The target was a putative acyltransferase from Pseudomonadota: MVWSPAKPAPETYLQKAQDRIIFVAEDDSGQIIGYGDLELNGHIDHLYTHPDWVGTGVGTAVYQALEAAARKKGMVLLFVEASESARYLFERQGFHIDNRNDFSINNVPIHNYRMSKQLA

The starting antibody Fv, numbered sequentially along each of its heavy (HC) and light (LC) chains, was: VH: EVQLVQSGAEVKKPGESLKISCKGSGYFSSFLVAGWVRQMPGKGLEWMGDILIPLNHAYYSEKFKVQVTISADKSISTAYLQWSSLKASDTAMYYCARWLHGDDHYYAYWGQGTLVTVSS VL: DIVMTQTPLSLSVTPGQPASISCRSSQSVVAKNGITLLHWYLQKPGQSPQLLIYEASNRYEGVPDRFSGSGSGTDFTLKISRVEAEDVGVYYCMQAVKIPFTFGQGTKVEIK

Backbone model:
């Protein structure tokens, strides 16, 4: 089924968790199409977009809700560990690369980027 | 160190129930999305579904939607695949696999597989 | 469902020679933001699948540079510039642009 451009914009809502702030986006049927979480120290642990909704603005909307919540809580810095593919999303949101982390998982070399954004 | 450890091989009879597990560990990134992939003997790979672990929210291939239940327990970083009534045609290798980050949309790491044998 | 068709289904290669595997999708596997959600996996004998190429052309960490991916839209190719004994196994393309995710039939690569 092809997604229609006239489909209503997805909704975002706050879901409370003990140690973090969570936002969920749903389509009109209640299917989860986006998820993001923010730890109280400013760490974004996850930012998820449903495959059928990649490139539709869902990821941006969830991120912007996390940023708004961070500002309301008085956080001064957001940070994330981004893969190569995820780094472009965060660069578009005003994050910069602080350093490249190189390490091994199961004897395979791997890397990510520590990225951050100053809020104040 | 990241690990995906699946429960051990199972030998079952038609009509019996079964729940197999996939436990993710490591401090590199939280276990966010797990997928279940079936491989029938001598055949290719088939996607069964994904689960968004923090919300226990599953997305299914229509082929498998009524045959299995995909679930998660985020408190122990574990995803599950469950049958209420096995059939001989469920004999297969079942892999769990995970994304590295929420925007990756590819399975970077795979469990060792769980062989399920259903015979009378 | 997006059907993924691989050719050939089997390939016997003299060590040191190149190999090429084609993957064709029944629909575009390019997301609305232009990212191609087409990935290649290798399943070596008796092992779990492992990621080789993500997003059509990016080698995953630790994958030798003799592996390369190319293509666009609906037509994709995995190339091995010089096949080695450790490259034996079944190669799968997979699309992740639309649920249900779908794999090609697999291409078995053997050393001649």
């Amino acid at each position: 089924m092809v997604w229609s451009p006239a489909k209503p914009a997805p909704e975002t809502y706050l879901q409370k968790a003990q140690d973090r702030i969570i936002f969920v986006a749903e389509d009109d049927s209640g299917q989860i199409i986006g998820y993001g979480d923010l730890e109280l120290n400013g760490h974004i642990d996850h930012l998820y977009t449903h495959p059928d909704w990649v490139g539709t603005g869902v990821g941006t909307a969830v991120y912007q809700a996390l940023e708004a919540a961070a500002r309301k809580k008085g956080m001064v810095l957001l940070f994330v560990e981004a893969s190569e593919s995820a780094r472009y999303l965060f660069e578009r949101q005003g994050f910069h690369i602080d350093n490249r982390n190189d390490f091994s998982i199961n004897n395979v070399p791997i890397h990510n980027y520590r990225m951050s954004k100053q809020l104040a | 160190e990241v690990q995906l450890v699946q429960s051990g091989a199972e030998v079952k009879k038609p009509g019996e129930s079964l729940k197999i597990s996939c436990k993710g560990s490591g401090y590199f990134s939280s276990f966010l999305v797990a997928g279940w992939v079936r491989q029938m003997p001598g055949k290719g790979l088939e996607w069964m579904g994904d689960i968004l672990i923090p919300l226990n929210h599953a997305y299914y291939s229509e082929k498998f939607k009524v045959q299995v239940t995909i679930s998660a327990d985020k408190s122990i970083s574990t995803a599950y695949l469950q049958w209420s009534s096995l059939k001989a045609s469920d004999t297969a290798m079942y892999y769990c696999a995970r994304w590295l980050h929420g925007d990756d949309h590819y399975y970077a790491y795979w469990g060792q597989g769980t062989l399920v044998t259903v015979s009378s | 469902d997006i059907v993924m068709t691989q050719t050939p289904l089997s390939l016997s290669v003299t060590p040191g020679q190149p190999a090429s595997i084609s993957c064709r999708s029944s629909q575009s596997v390019v997301a609305k933001n232009g990212i191609t959600l087409l990935h290649w996996y290798l399943q070596k004998p008796g092992q779990s699948p492992q990621l080789l190429i993500y997003e059509a052309s990016n080698r995953y960490e630790g994958v030798p540079d003799r592996f390369s991916g190319s293509g666009s839209g609906t037509d994709f190719t995995l190339k091995i510039s010089r096949v080695e004994a450790e490259d034996v196994g079944v190669y799968y393309c997979m699309q992740a642009v639309k649920i249900p995710f779908t794999f090609g039939q697999g291409t078995k690569v053997e050393i001649k």

All structures and binding effects here were computed, not measured.

The first mutant changed HC tyrosine 59 to threonine and HC tyrosine 106 to glutamine. In CDR-H2, Tyr59 lay against target Gln31, Tyr48 and His50, hydrogen bonding to Tyr48 and the Ile32 backbone, while Tyr106 in CDR-H3 grazed target Ser85. The calculation strongly disfavored the pair. Threonine only brushed target His50, and glutamine made no lasting contact. Losing the well-connected ring at HC 59 was the likelier cause, though it was not tested alone.

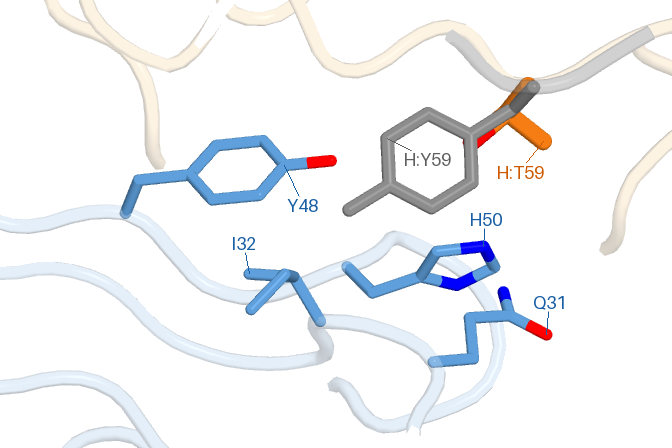
HC tyrosine 59 to threonine, with the old side chain gray, the new one orange, and target Gln31, Ile32, Tyr48 and His50 blue. The close-ups each come from a single predicted structure, whose polar contacts are dashed; a bond that most other predictions lack is treated as absent in the text.

Next came HC leucine 32 to phenylalanine with LC valine 97 to leucine. The CDR-H1 leucine contacted target Tyr35 and His46, and the CDR-L3 valine skimmed target Pro51 and Asp52. This mutant was expected to be a weaker binder than the parent, meaning the best design so far. Phenylalanine also reached target Tyr48, LC Leu97 stayed peripheral, and LC Lys32 lost target Thr56. Extra bulk at either site may have disturbed the fit.

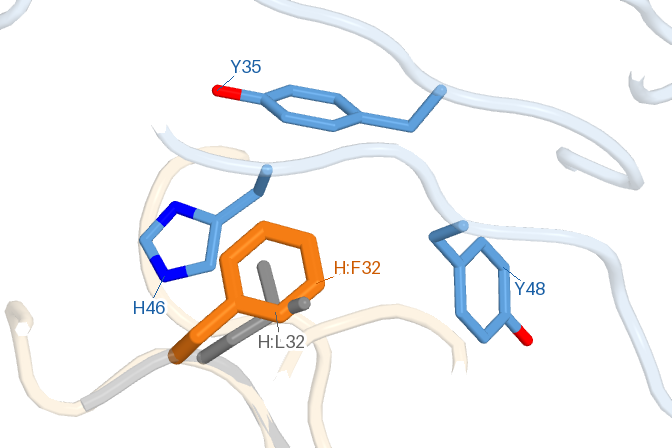
HC leucine 32 to phenylalanine, beside target Tyr35, His46 and Tyr48.

LC glutamate 55 to threonine altered a CDR-L2 residue that only just reached target Ser85. Predicted binding was essentially unchanged, and the parent stayed. Threonine had no steady partner, suggesting that neither the charge nor that faint contact mattered much.

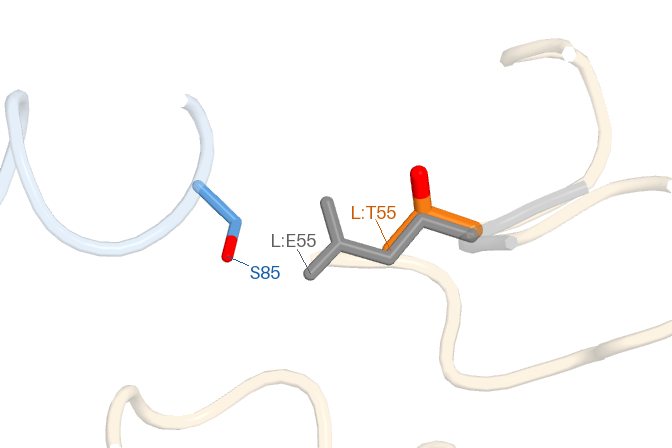
LC glutamate 55 to threonine, near target Ser85.

HC proline 54 to alanine, where CDR-H2 rested on target Tyr35, was combined with LC valine 97 to leucine, at the edge of target Pro51 and Asp52. The combination was disfavored by the calculation. Both sites kept their contacts, although HC Ser30 lost its hydrogen bond to target Asp45. Proline may have steadied the loop, but LC Leu97, shared with an earlier disfavored mutant, was also suspect.

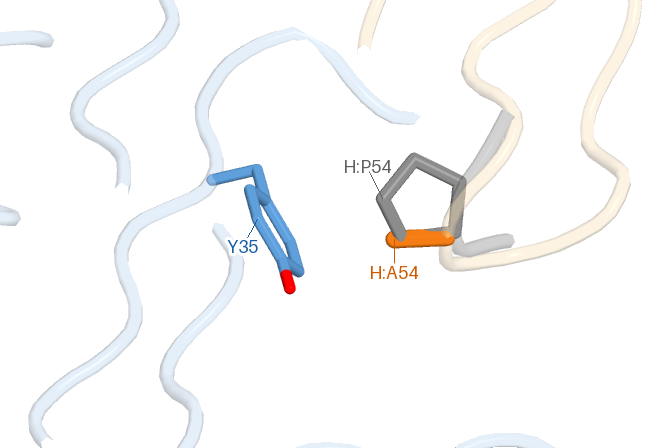
HC proline 54 to alanine, against target Tyr35.

In CDR-L1, LC lysine 32 to leucine accompanied LC asparagine 33 to leucine. Both original residues met target Gly55, and the lysine also met Thr56. A much weaker binder was expected. The leucines preserved those contacts, but HC Phe28 left target Phe103 and HC Ser30 lost its bond, while HC Leu32 gained target Tyr48. Polar side chains may have suited this target loop better, although the local contacts did not explain the penalty.

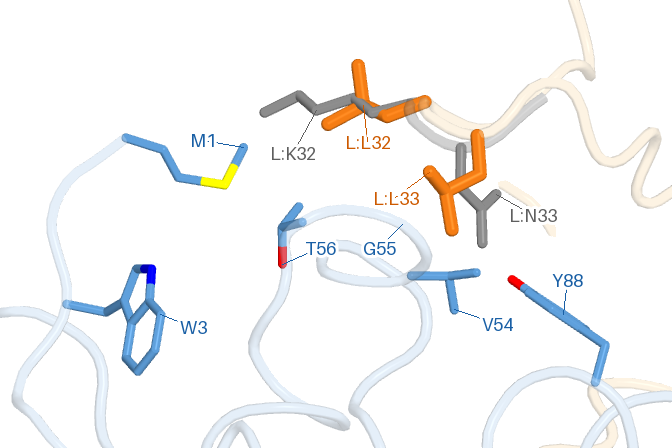
LC lysine 32 to leucine and asparagine 33 to leucine, with target residues including Val54, Gly55 and Thr56.

HC valine 33 to isoleucine enlarged a CDR-H1 side chain lying on target Tyr48. The calculation had no real preference, so valine remained. Isoleucine held the same contact, implying room for its added carbon. HC Ser30 again lost its bond to target Asp45, so that bond appeared dispensable.

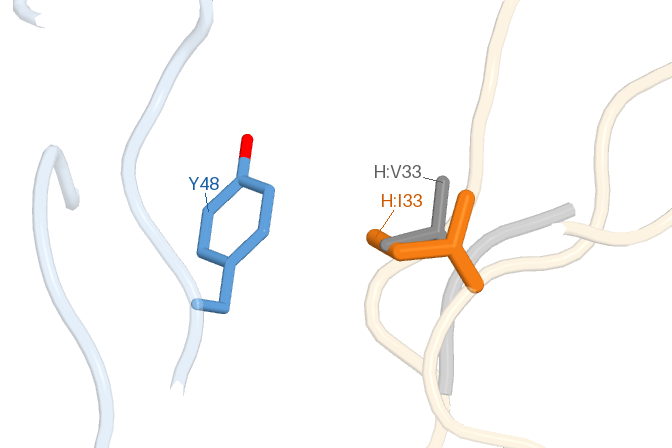
HC valine 33 to isoleucine, next to target Tyr48.

HC histidine 57 to tyrosine replaced a CDR-H2 residue that contacted target Ile32. The mutant was expected to be a stronger binder and became the parent. Tyrosine spread across target Tyr13, Gln31 and Ile32 and hydrogen bonded to the Ile32 backbone. Its larger ring and added bond probably outweighed the contact that HC Leu55 lost with target Ile32.

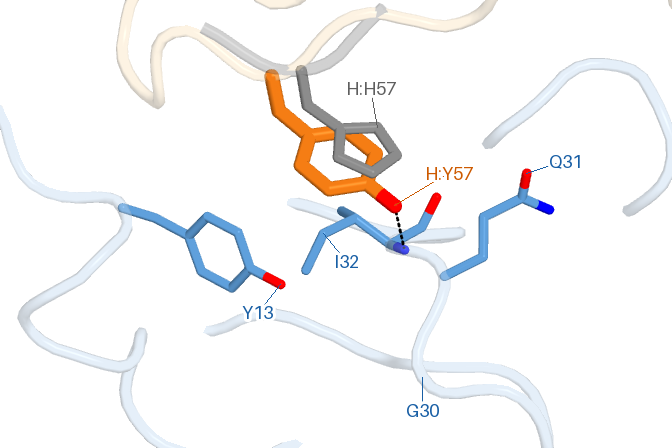
HC histidine 57 to tyrosine, among target Tyr13, Gly30, Gln31 and Ile32.

The following mutant carried HC tyrosine 27 to isoleucine and HC histidine 105 to tyrosine. Tyr27 in CDR-H1 had no stable target contact, whereas His105 in CDR-H3 met target Pro51 and Val54 and hydrogen bonded to the Thr49 backbone. The calculation favored this pair, and both were carried forward. HC Ile27 stayed disengaged, while HC Tyr105 kept histidine's interactions and also leaned on target Thr49. Broader aromatic packing plausibly helped, but the substitutions were not separated.

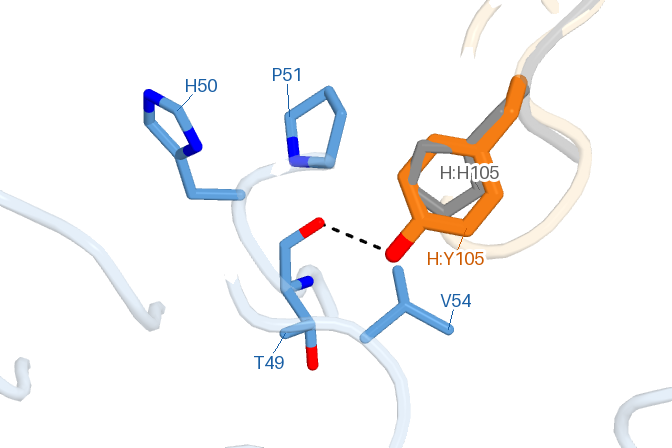
HC histidine 105 to tyrosine, with target Thr49, His50, Pro51 and Val54.

Within CDR-H1, HC isoleucine 27 to arginine joined HC phenylalanine 31 to asparagine. The isoleucine lacked a steady partner, and the phenylalanine grazed target His46. Expected binding hardly moved, and neither was kept. Arginine reached target Phe103 and Ile105, while asparagine still grazed His46. The added contacts were perhaps worth little, or were offset by losing the ring.

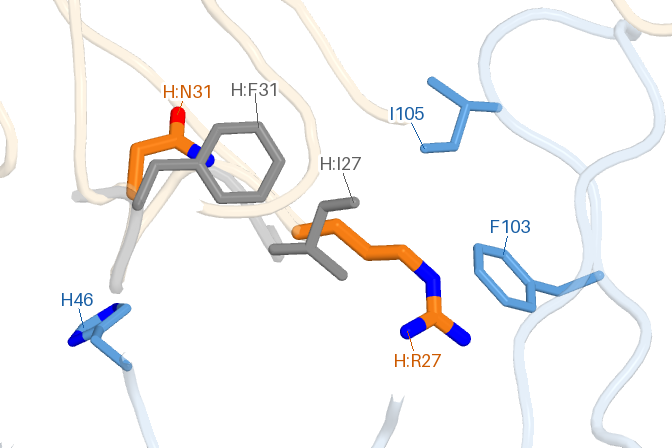
HC isoleucine 27 to arginine and phenylalanine 31 to asparagine, with target His46, Phe103 and Ile105.

HC tyrosine 59 to methionine was then paired with LC glutamate 61 to valine. The tyrosine still engaged target Gln31, Tyr48, His50 and the Ile32 backbone. The CDR-L2 glutamate lay along target Pro109 and Ile110 and hydrogen bonded to His111. The result was expected to be a weaker binder. Methionine merely skimmed target Tyr48 and His50, and valine sat against target Val108 and Pro109. Both sites had lost hydrogen bonding, and either could have been responsible.

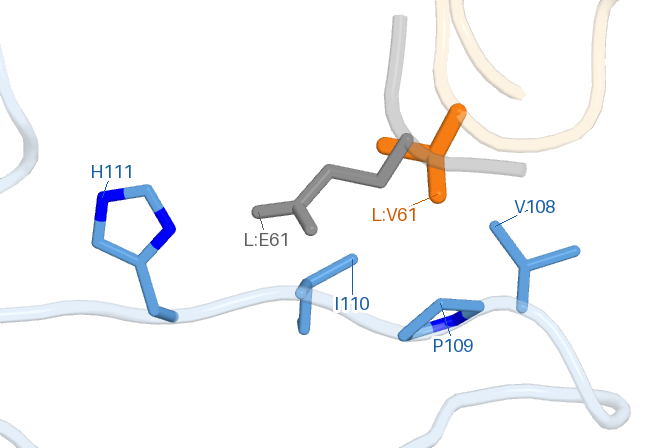
LC glutamate 61 to valine, alongside target Val108, Pro109, Ile110 and His111.

HC tyrosine 57 to phenylalanine removed just the hydroxyl from the residue that covered target Tyr13, Gln31 and Ile32 and bonded to the Ile32 backbone. The calculation disfavored it. The ring kept its packing partners but the hydrogen bond vanished, good evidence that the hydroxyl itself contributed.

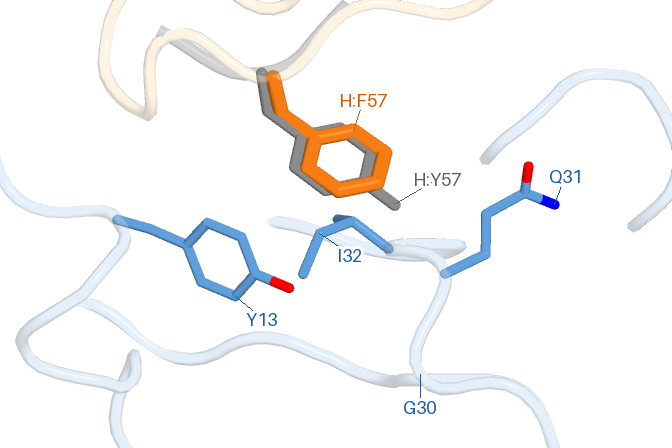
HC tyrosine 57 to phenylalanine, among target Tyr13, Gly30, Gln31 and Ile32.

HC isoleucine 53 to valine shortened a CDR-H2 residue whose backbone hydrogen bonded to target Gln15. This mutant was predicted to bind about as well as the parent and was not adopted. The bond survived, presumably because it did not involve the side chain.

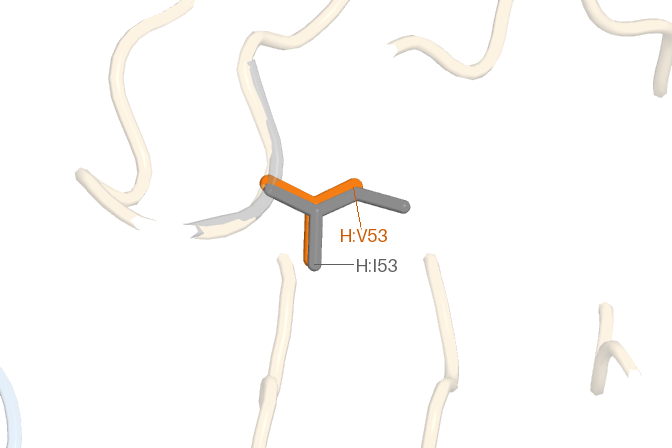
HC isoleucine 53 to valine, with no target residue near enough to show.

Another mutant combined HC leucine 32 to tyrosine with HC aspartate 104 to tyrosine. The leucine now contacted target Tyr35, His46 and Tyr48, and the CDR-H3 aspartate lightly touched target Ser83. Weaker binding was expected. HC Tyr32 bonded to the target Leu47 backbone but gave up Tyr35, and HC Tyr104 only brushed target Ser85 and Ala86. Backbone bonds from HC Ile53 and Pro54 to target Gln15 also disappeared. A ring at HC 32 may have fitted poorly, although neither aromatic replacement was tried alone.

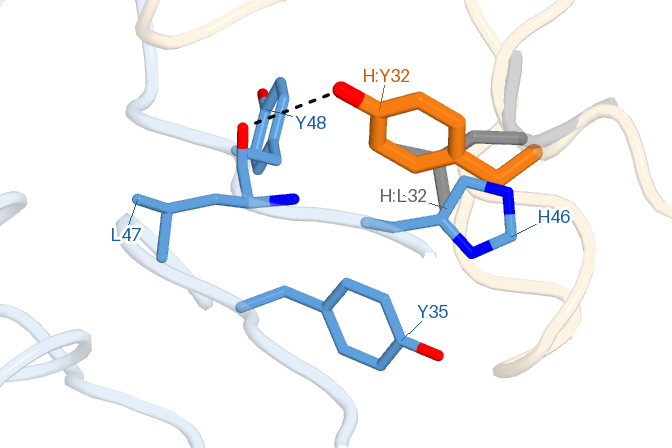
HC leucine 32 to tyrosine, beside target Tyr35, His46, Leu47 and Tyr48.

LC isoleucine 99 to serine changed a CDR-L3 residue that rested on target His50 and Pro51 and bonded through its backbone to target Asp52. The calculation found little difference, leaving the parent in place. Serine surrendered the packing but added a side-chain hydrogen bond to that aspartate, possibly an even trade.

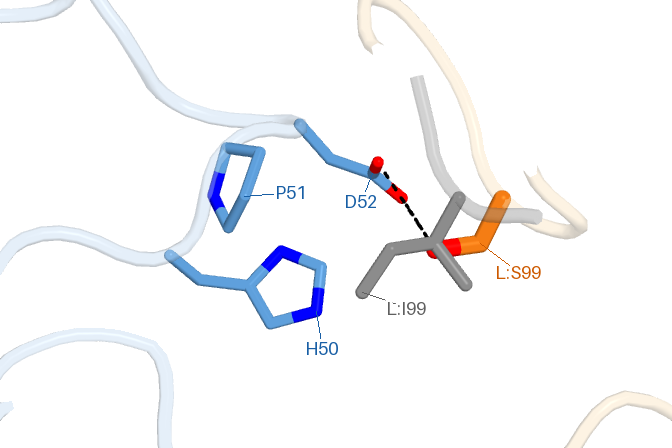
LC isoleucine 99 to serine, near target His50, Pro51 and Asp52.

HC tyrosine 57 to leucine came with HC histidine 101 to glutamine. The tyrosine spanned target Tyr13, Gln31 and Ile32, while the CDR-H3 histidine abutted target Ser83. This mutant was disfavored by the calculation. Leucine retained only target Ile32, without the hydrogen bond, and the backbone bonds to target Gln15 were lost. Glutamine bonded to the target Glu81 backbone. The earlier phenylalanine result pointed to HC 57 as a likely cause, leaving glutamine's own effect unknown.

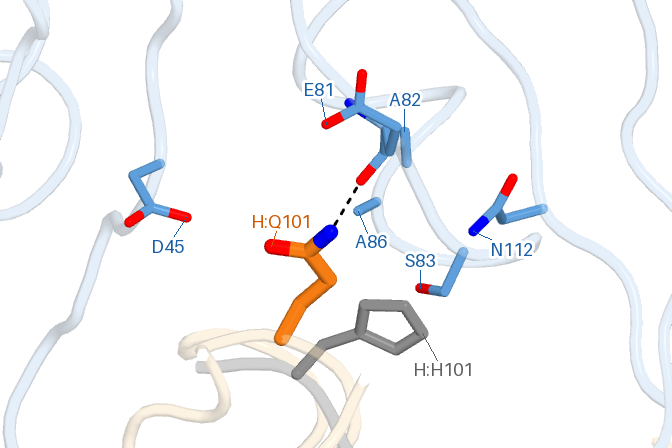
HC histidine 101 to glutamine, with target residues including Glu81, Ser83 and Ala86.

HC aspartate 103 to serine was tried with LC isoleucine 99 to tyrosine. The CDR-H3 aspartate hydrogen bonded to target Ser83, Ser85 and the Ala86 backbone, and the isoleucine engaged target His50, Pro51 and Asp52. A stronger binder was expected, and both substitutions were kept. Serine made only glancing contacts, and tyrosine preserved isoleucine's. Elsewhere, HC Phe28 gained target Ile110 and HC Ser30 regained target Asp45, while HC Val2 lost target Ile105 and Asn106. The contacts offered no clear explanation. Serine may have avoided the cost of burying a charge, or tyrosine may have fitted the target's histidine and proline rings better.

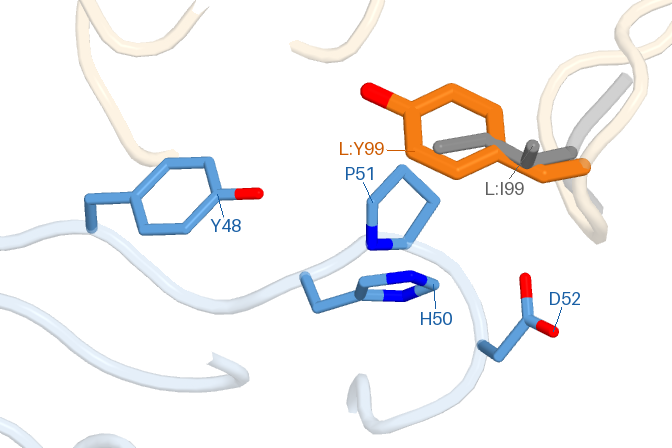
LC isoleucine 99 to tyrosine, with target Tyr48, His50, Pro51 and Asp52.

That mutant was the best overall and was expected to be a much stronger binder than the start, with a confidently predicted interface. It had acquired HC Ile27, Tyr57, Ser103 and Tyr105, plus LC Tyr99: VH: EVQLVQSGAEVKKPGESLKISCKGSGIFSSFLVAGWVRQMPGKGLEWMGDILIPLNYAYYSEKFKVQVTISADKSISTAYLQWSSLKASDTAMYYCARWLHGSDYYYAYWGQGTLVTVSS VL: DIVMTQTPLSLSVTPGQPASISCRSSQSVVAKNGITLLHWYLQKPGQSPQLLIYEASNRYEGVPDRFSGSGSGTDFTLKISRVEAEDVGVYYCMQAVKYPFTFGQGTKVEIK

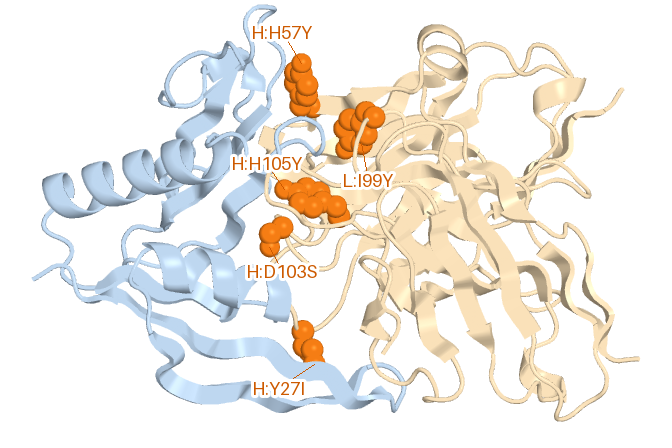
The final complex, with the target pale blue, the binder pale orange and side chains that differ from the start as orange spheres.

Taken together, the predictions favored tyrosines that combined broad packing with hydrogen bonds to this target's backbone. The clearest case was HC Tyr57 at target Ile32. Paired substitutions also supported HC Tyr59 on the same patch and HC Tyr105 at target Thr49. LC 99 accepted varied side chains beside target His50 and Pro51, with tyrosine favored in company with a small, neutral serine at HC 103. Aliphatic residues at HC 32 and 33 appeared to suit the surface formed by target Tyr35, His46 and Tyr48.

The calculation argued most directly against removing the HC Tyr57 hydroxyl. Less certainly, because the substitutions came in pairs, it argued against replacing HC Tyr59 or Pro54, putting an aromatic ring at HC 32, enlarging LC Val97, or making LC 32, 33 and 61 hydrophobic.